Scientist: How does a nanobody grip a surface where aromatic and aliphatic side chains lie among polar and charged ones? The site spans strands and loops of bacterial coenzyme PQQ synthesis protein D.

The target sequence is: MPIRKQGIFVQDIGRETLLYSARERVFHVLNATAKFIWELCDGEHSIEDIEQAVRDNFSMTREYDIAGDVQRTLKFFISKGLLEN

The starting nanobody is: QVQLQESGGGLVQAGSSLRLACAATGSSTSIFFMGWYRQAPGKQRGMVAIISINGSTIYADSVKGRFTISRDNAKNTVYLQMNSLKPEDTATYYCHAAGLRYTGGGRTQVEYWGQGTQVTVSS

Structure prediction before any mutation:
């Protein structure tokens, strides 16, 4: 169950969404899907729950690889030190 | 492009209050976060409190409940109200601003620091 680290701000600026790590003083830019996934990293959603929530909230074809997109997004958060271990 | 000027530091007794101010001058349209860091001798500079342009805040655990960060958008100024001061709060306090500068081909992170204001809390 992915959990956001403390000390990460979410700030909408125009059409972009920014994560700001106060500890590292670094910005990351998120698209709409990544922002949605970020908000579900609260320790109460499994990866499968997040995948289903993406399916329910974004219009996609059957062939679209939602699971892959979610996994890539979570790996991005992990690689940037944005999630709890 | 952005200059930060701190004020309000000083020498006080434990249990007292101080209010720091940080005035931002220059072009601030790229600044999204402002706040305070502090550094005691022999220690690394650490985050104290941060406020976003929309008013969201975070605090270091050591100051929660005692310190309050706020901002005055009309003056481009942030404040740190420091209550129930302890000797452990003794440090140089630095104003910090962070943002993104947009260019034709991308974006660059920017940050600015003030020169620091000393806060000394005697027991």
């Amino acid at each position: 169950m992915p959990i956001r680290k403390q000390g990460i701000f979410v700030q909408d600026i125009g059409r972009e969404t920014l994560l700001y790590s106060a500890r590292e003083r670094v910005f990351h830019v998120l698209n709409a899907t990544a922002k949605f996934i970020w908000e579900l990293c609260d320790g109460e959603h499994s990866i499968e729950d997040i995948e289903q929530a993406v399916r329910d909230n974004f219009s996609m074809t059957r062939e679209y690889d939602i699971a892959g997109d979610v996994q890539r997004t979570l790996k991005f958060f992990i690689s940037k030190g944005l999630l709890e271990n | 492009q952005v200059q930060l000027q701190e004020s309000g530091g000083g020498l006080v007794q434990a249990g007292s209050s101080l209010r720091l101010a940080c005035a931002a001058t220059g072009s601030s349209t790229s600044i999204f976060f402002m706040g305070w860091y502090r550094q005691a001798p022999g220690k690394q500079r650490g985050m104290v409190a941060i406020i976003s342009i929309n008013g969201s805040t975070i605090y270091a655990d050591s100051v929660k409940g005692r310190f309050t960060i706020s901002r005055d958008n009309a003056k481009n100024t942030v404040y740190l109200q420091m209550n129930s001061l302890k000797p452990e709060d003794t440090a140089t306090y630095y104003c910090h601003a962070a943002g993104l500068r947009y260019t034709g081909g991308g974006r660059t992170q920017v940050e600015y620091w003030g020169q620091g204001t000393q806060v000394t809390v005697s027991s």

Colleague: It has to cover the nonpolar groups while leaving the polar ones with partners or water. All structures and outcomes here are computed, not measured, and reflect how a model rates each variant's interface. Numbering is sequential along each chain, with no antibody scheme. Substitutions are always in the binder, and each design is compared with the template, the best so far.

Scientist: What does F32L+I58Y+R107L do? In CDR1, F32 touches target I13, L18 and F27. In CDR2, I58 meets target G7 and F9. In CDR3, R107 forms a salt bridge with target E16 and touches V29.

Colleague: The combination is predicted to be beneficial and becomes the template. Y58 adds contact with target Q6 and a hydrogen bond to R23, while L32 gives up target L18 and L107 loses the salt bridge. Tyrosine's reach may outweigh those losses, but no substitution is isolated.

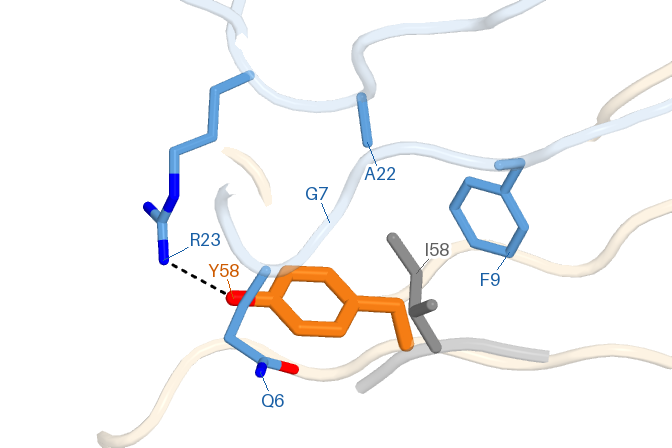
I58Y beside target Q6, G7, F9 and R23, with the old side chain gray, the new one orange and target residues blue. Throughout, dashed lines are the polar contacts of just the one model drawn; only those that persist from model to model count as bonds in the text.

Scientist: And N54T+G99M? N54 in CDR2 only grazes target Q11, as G99 in CDR3 does target F27.

Colleague: The prediction is neutral, so the template stays. Both replacements remain marginal to the interface, which probably explains it.

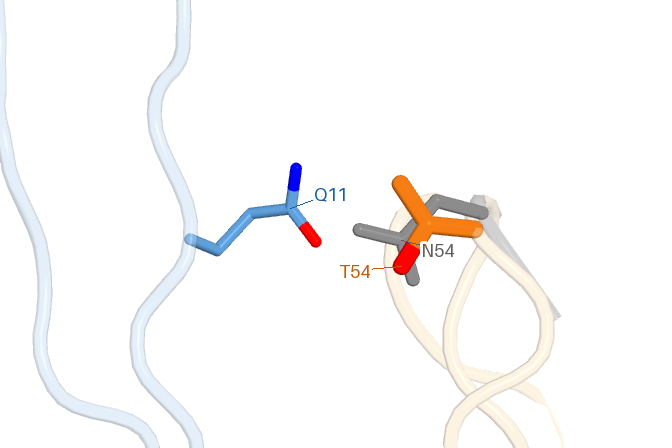
N54T beside target Q11.

Scientist: I53 in CDR2 rests on target Q11, and L100 in CDR3 on target L18 and F27. What about I53L+L100F?

Colleague: That is predicted to be neutral and is not kept. L53 has no stable contact, and F100 moves to target I13. The new contact might offset those lost.

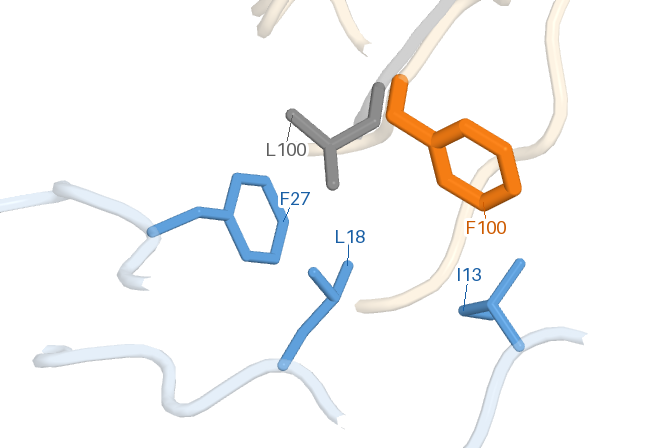
L100F with target I13, L18 and F27.

Scientist: What of T57V in CDR2, where threonine just brushes target F9?

Colleague: It comes out neutral in the model, leaving the template unchanged. Valine makes the same glancing contact, so the hydroxyl seems to contribute little.

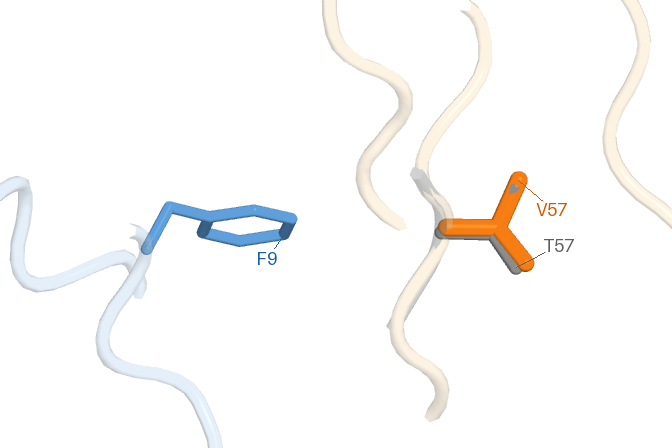
T57V near target F9.

Scientist: How does L100V fare, replacing the leucine against target L18 and F27?

Colleague: It is predicted to be beneficial and is carried forward. V100 retains both contacts and adds target I13, while binder F33 gains target Q11. The compact, branched side chain may sit more snugly than leucine in this nonpolar patch.

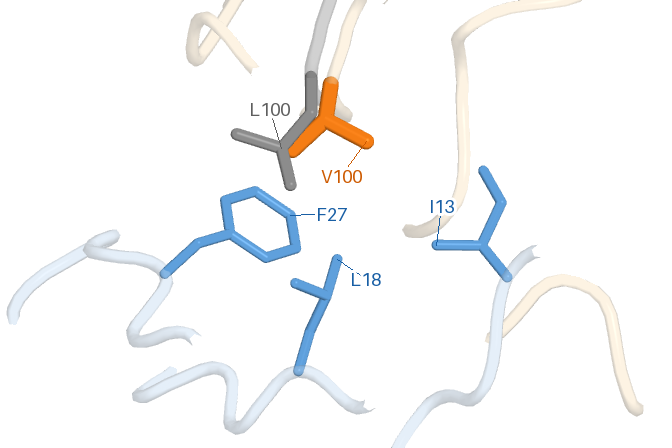
L100V with target I13, L18 and F27.

Scientist: Consider I50A+I53A+Q109D. I50 in CDR2 contacts target F9 and A22, and I53 now skims target Q11. Q109 in CDR3 lies against target V26 and F27, hydrogen bonding to the latter's backbone.

Colleague: The predicted effect is strongly deleterious, and the template stands. A50 loses target A22, A53 has no lasting contact, and D109 loses target V26 and the hydrogen bond. Aspartate is shorter than glutamine and lacks its amide donor. That and the reduced packing could both contribute.

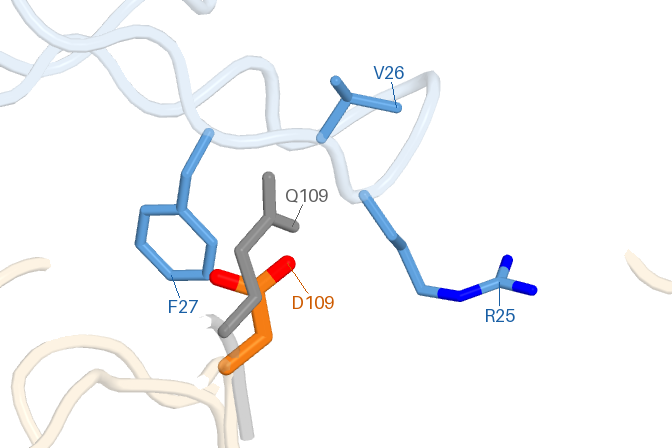
Q109D beside target R25, V26 and F27.

Scientist: What about Y58L+A98V+V100F? Y58 touches target Q6, G7 and F9 and bonds to R23. A98 in CDR3 meets target Y20 and F27, and V100 covers target I13, L18 and F27.

Colleague: Together they are predicted to be neutral and are not adopted. L58 keeps only target G7 and F9, V98 only Y20, and F100 only I13 and F27. Gains elsewhere may compensate, including a hydrogen bond from binder Q109 to the backbone of target R25.

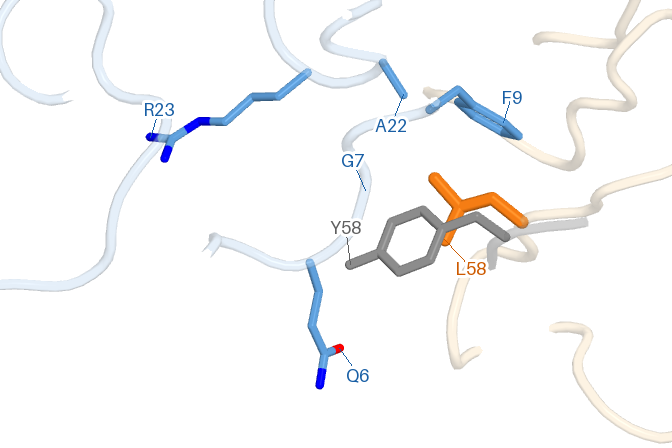
Y58L with target Q6, G7, F9 and R23.

Scientist: And I50G alone, at the isoleucine contacting target F9 and A22?

Colleague: The model predicts a deleterious effect, so I50 stays. Glycine hardly reaches target F9, and binder F33 shifts from target Q11 and F27 toward A22. A side chain at 50 probably fills space and supports its neighbours.

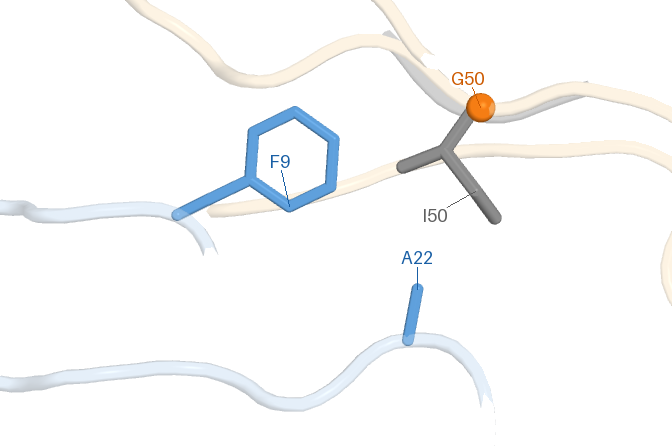
I50G with target F9 and A22.

Scientist: T103 in CDR3 has no persistent target contact. What does T103I do?

Colleague: It is predicted to be neutral and is left out. Isoleucine finds no partner either, so the added hydrophobicity presumably goes unused.

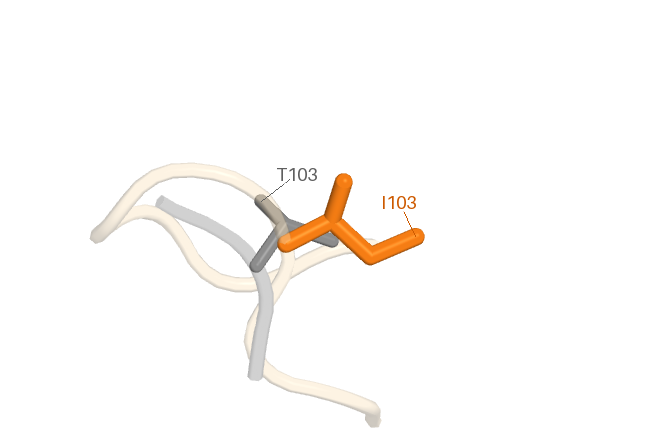
T103I, with no target residue close enough to draw.

Scientist: What about F33M+Y58L+T103V? F33 in CDR1 lies against target F9, Q11, Y20 and F27. Y58 engages target Q6, G7, F9 and R23, while T103 has no regular partner.

Colleague: The computed result is neutral, and the template holds. M33 retains target F9, Y20 and F27, L58 keeps G7 and F9, and V103 stays unengaged. Long, flexible methionine may stand in for the ring among these aromatics.

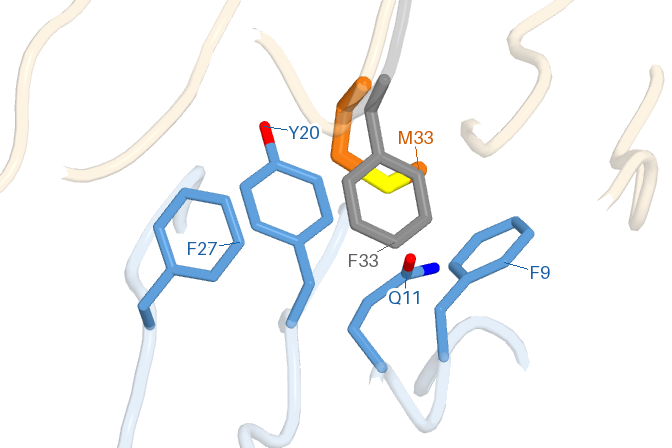
F33M among target F9, Q11, Y20 and F27.

Scientist: And I50V+S56R, both in CDR2? I50 touches target F9 and A22, and S56 touches F9.

Colleague: This pair is predicted to be beneficial, giving a new template. Both positions keep their contacts, and R56 adds hydrogen bonds to target Q11 and the V10 backbone. Binder framework residue M47 also gains target A22 and R23. Arginine's long reach and donor groups offer a plausible reason, though valine's share cannot be separated.

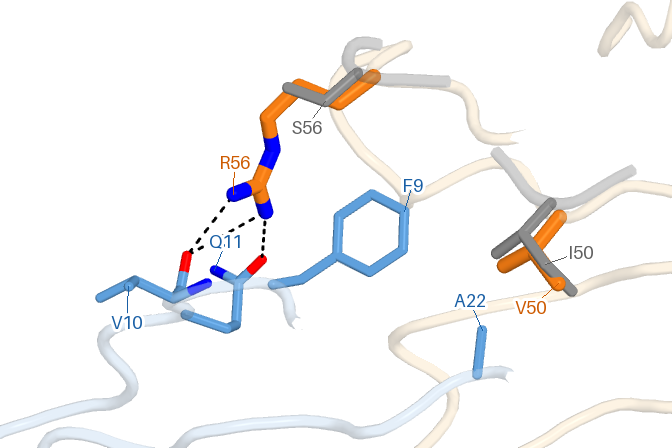
I50V+S56R with target F9, V10, Q11 and A22.

Scientist: L32 now rests on target Q11, I13 and F27. What happens with L32T?

Colleague: It is predicted to be strongly deleterious, so leucine remains. Threonine loses target I13 and only grazes Q11 and F27. It is probably too short and polar to cover this patch.

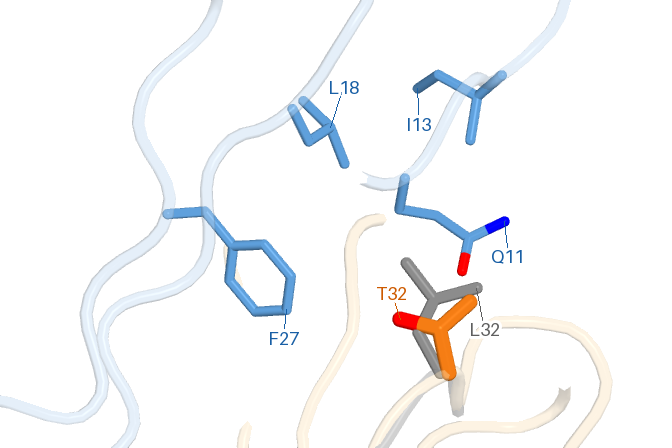
L32T with target Q11, I13, L18 and F27.

Scientist: How about F33L+V50I? F33 contacts target F9, Q11, Y20 and F27, and V50 contacts target F9 and A22.

Colleague: The design is deleterious in the prediction and is dropped. L33 loses target Q11, I50 keeps valine's partners, and binder M47 leaves target A22 and R23. Leucine may fit less well, or restoring isoleucine may undo part of the earlier gain.

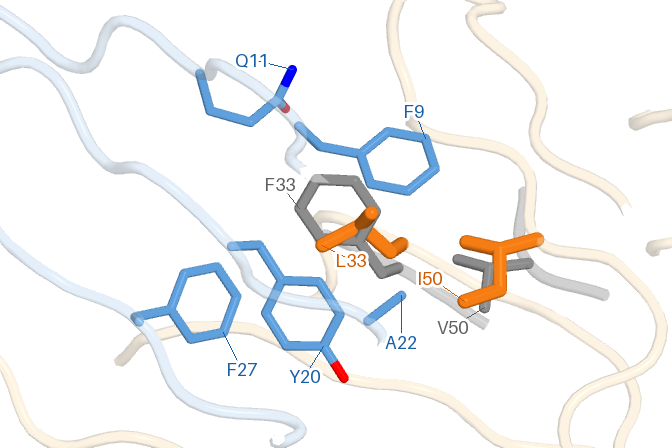
F33L+V50I with target F9, Q11, Y20, A22 and F27.

Scientist: And F33W+Y58F+G99A? F33 has those same four partners, Y58 engages target Q6, G7, F9 and R23, and G99 skims target F27.

Colleague: A strongly deleterious effect is predicted, and the template is retained. W33 loses target F9, although it reaches V10 and hydrogen bonds to Q11. F58 lands on a different patch, target I13, L18 and V29, and A99 has no stable contact. Tryptophan's bulk might force this rearrangement, but the other substitutions could share the blame.

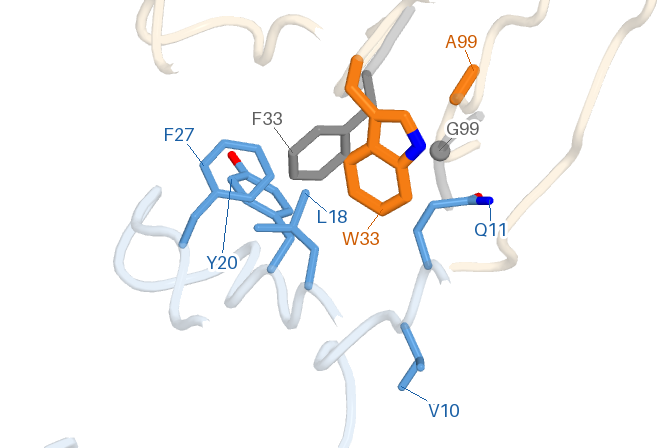
F33W+G99A with target V10, Q11, Y20 and F27, the old binder laid onto the new pose.

Scientist: What does F33V do alone, replacing the ring against target F9, Q11, Y20 and F27?

Colleague: It is predicted to be strongly deleterious, so F33 stays. Valine reaches only target Y20, the pose shifts, and binder Y58 loses target Q6 and R23. Position 33 seems to anchor the pose, and valine is probably too short for that.

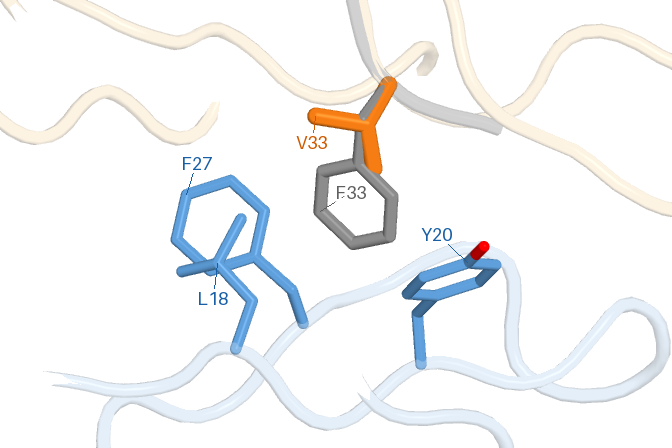
F33V with target L18, Y20 and F27, the old binder laid onto the new pose.

Scientist: What of F33L+R56L+T57S? F33 sits in that same cluster, R56 touches target F9 and bonds to V10 and Q11, and T57 brushes target F9.

Colleague: The model rates it strongly deleterious, and it is set aside. L33 loses target Q11, L56 keeps only target F9, and S57 stays peripheral. Leucine cannot supply arginine's hydrogen bonds, which may compound a poorer fit at 33.

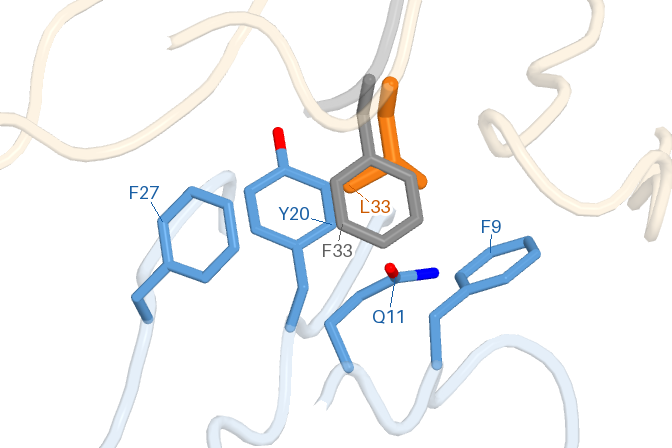
F33L among target F9, Q11, Y20 and F27.

Scientist: And Y58F alone? The tyrosine lies on target Q6, G7 and F9 and hydrogen bonds to R23.

Colleague: It is predicted to be neutral, so Y58 remains. Phenylalanine touches all four without the hydrogen bond, suggesting that the hydroxyl is dispensable.

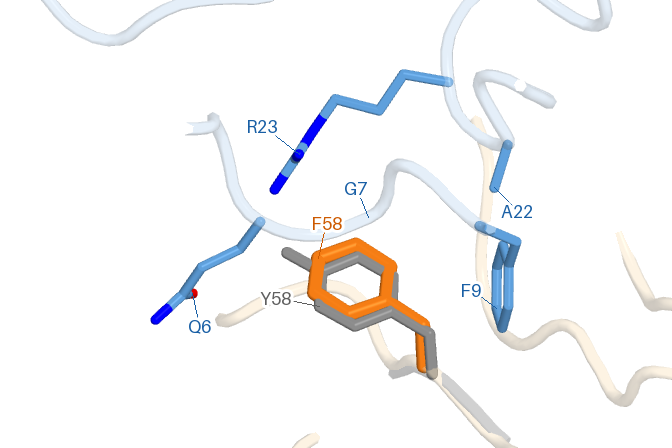
Y58F with target Q6, G7, F9 and R23.

Scientist: Which design is best overall?

Colleague: The one carrying F32L+I50V+S56R+I58Y+L100V+R107L. That set is predicted to be strongly beneficial relative to the start, with a confidently modelled interface.

Its sequence is: QVQLQESGGGLVQAGSSLRLACAATGSSTSILFMGWYRQAPGKQRGMVAVISINGRTYYADSVKGRFTISRDNAKNTVYLQMNSLKPEDTATYYCHAAGVRYTGGGLTQVEYWGQGTQVTVSS

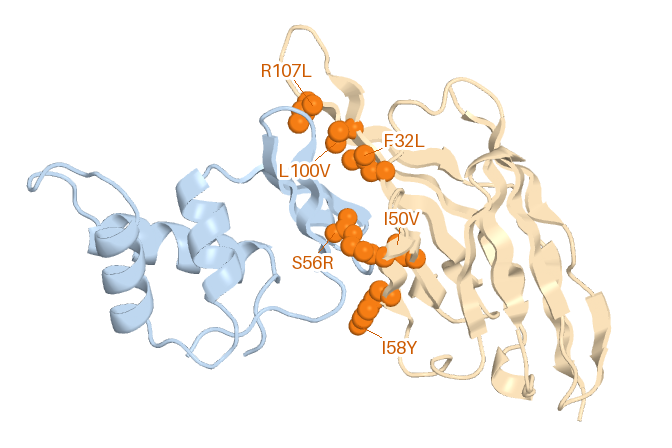
The final complex, with the target pale blue, the binder pale orange and side chains that differ from the start as orange spheres.

Scientist: So what does this target want from a binder?

Colleague: The predictions favor nonpolar cover with hydrogen bonds alongside. Binder F33 spans target F9, Y20 and F27, with methionine tolerated in one combination. Leucine at 32 and valine at 100 cover the patch around target I13 and F27, while valine or isoleucine at 50 meets target F9 and A22. Arginine at 56, favored together with V50, reaches target V10 and Q11. Either tyrosine or phenylalanine serves at 58.

The model also retains bonds from binder Y37 and Q109 to the target backbone, and a salt bridge from E111 to target R25, though none is tested alone. The predictions argue against threonine at 32, valine at 33 and glycine at 50. Less certainly, because they come in combinations, they disfavor leucine or tryptophan at 33 and losing the hydrogen bonds at 56 or 109.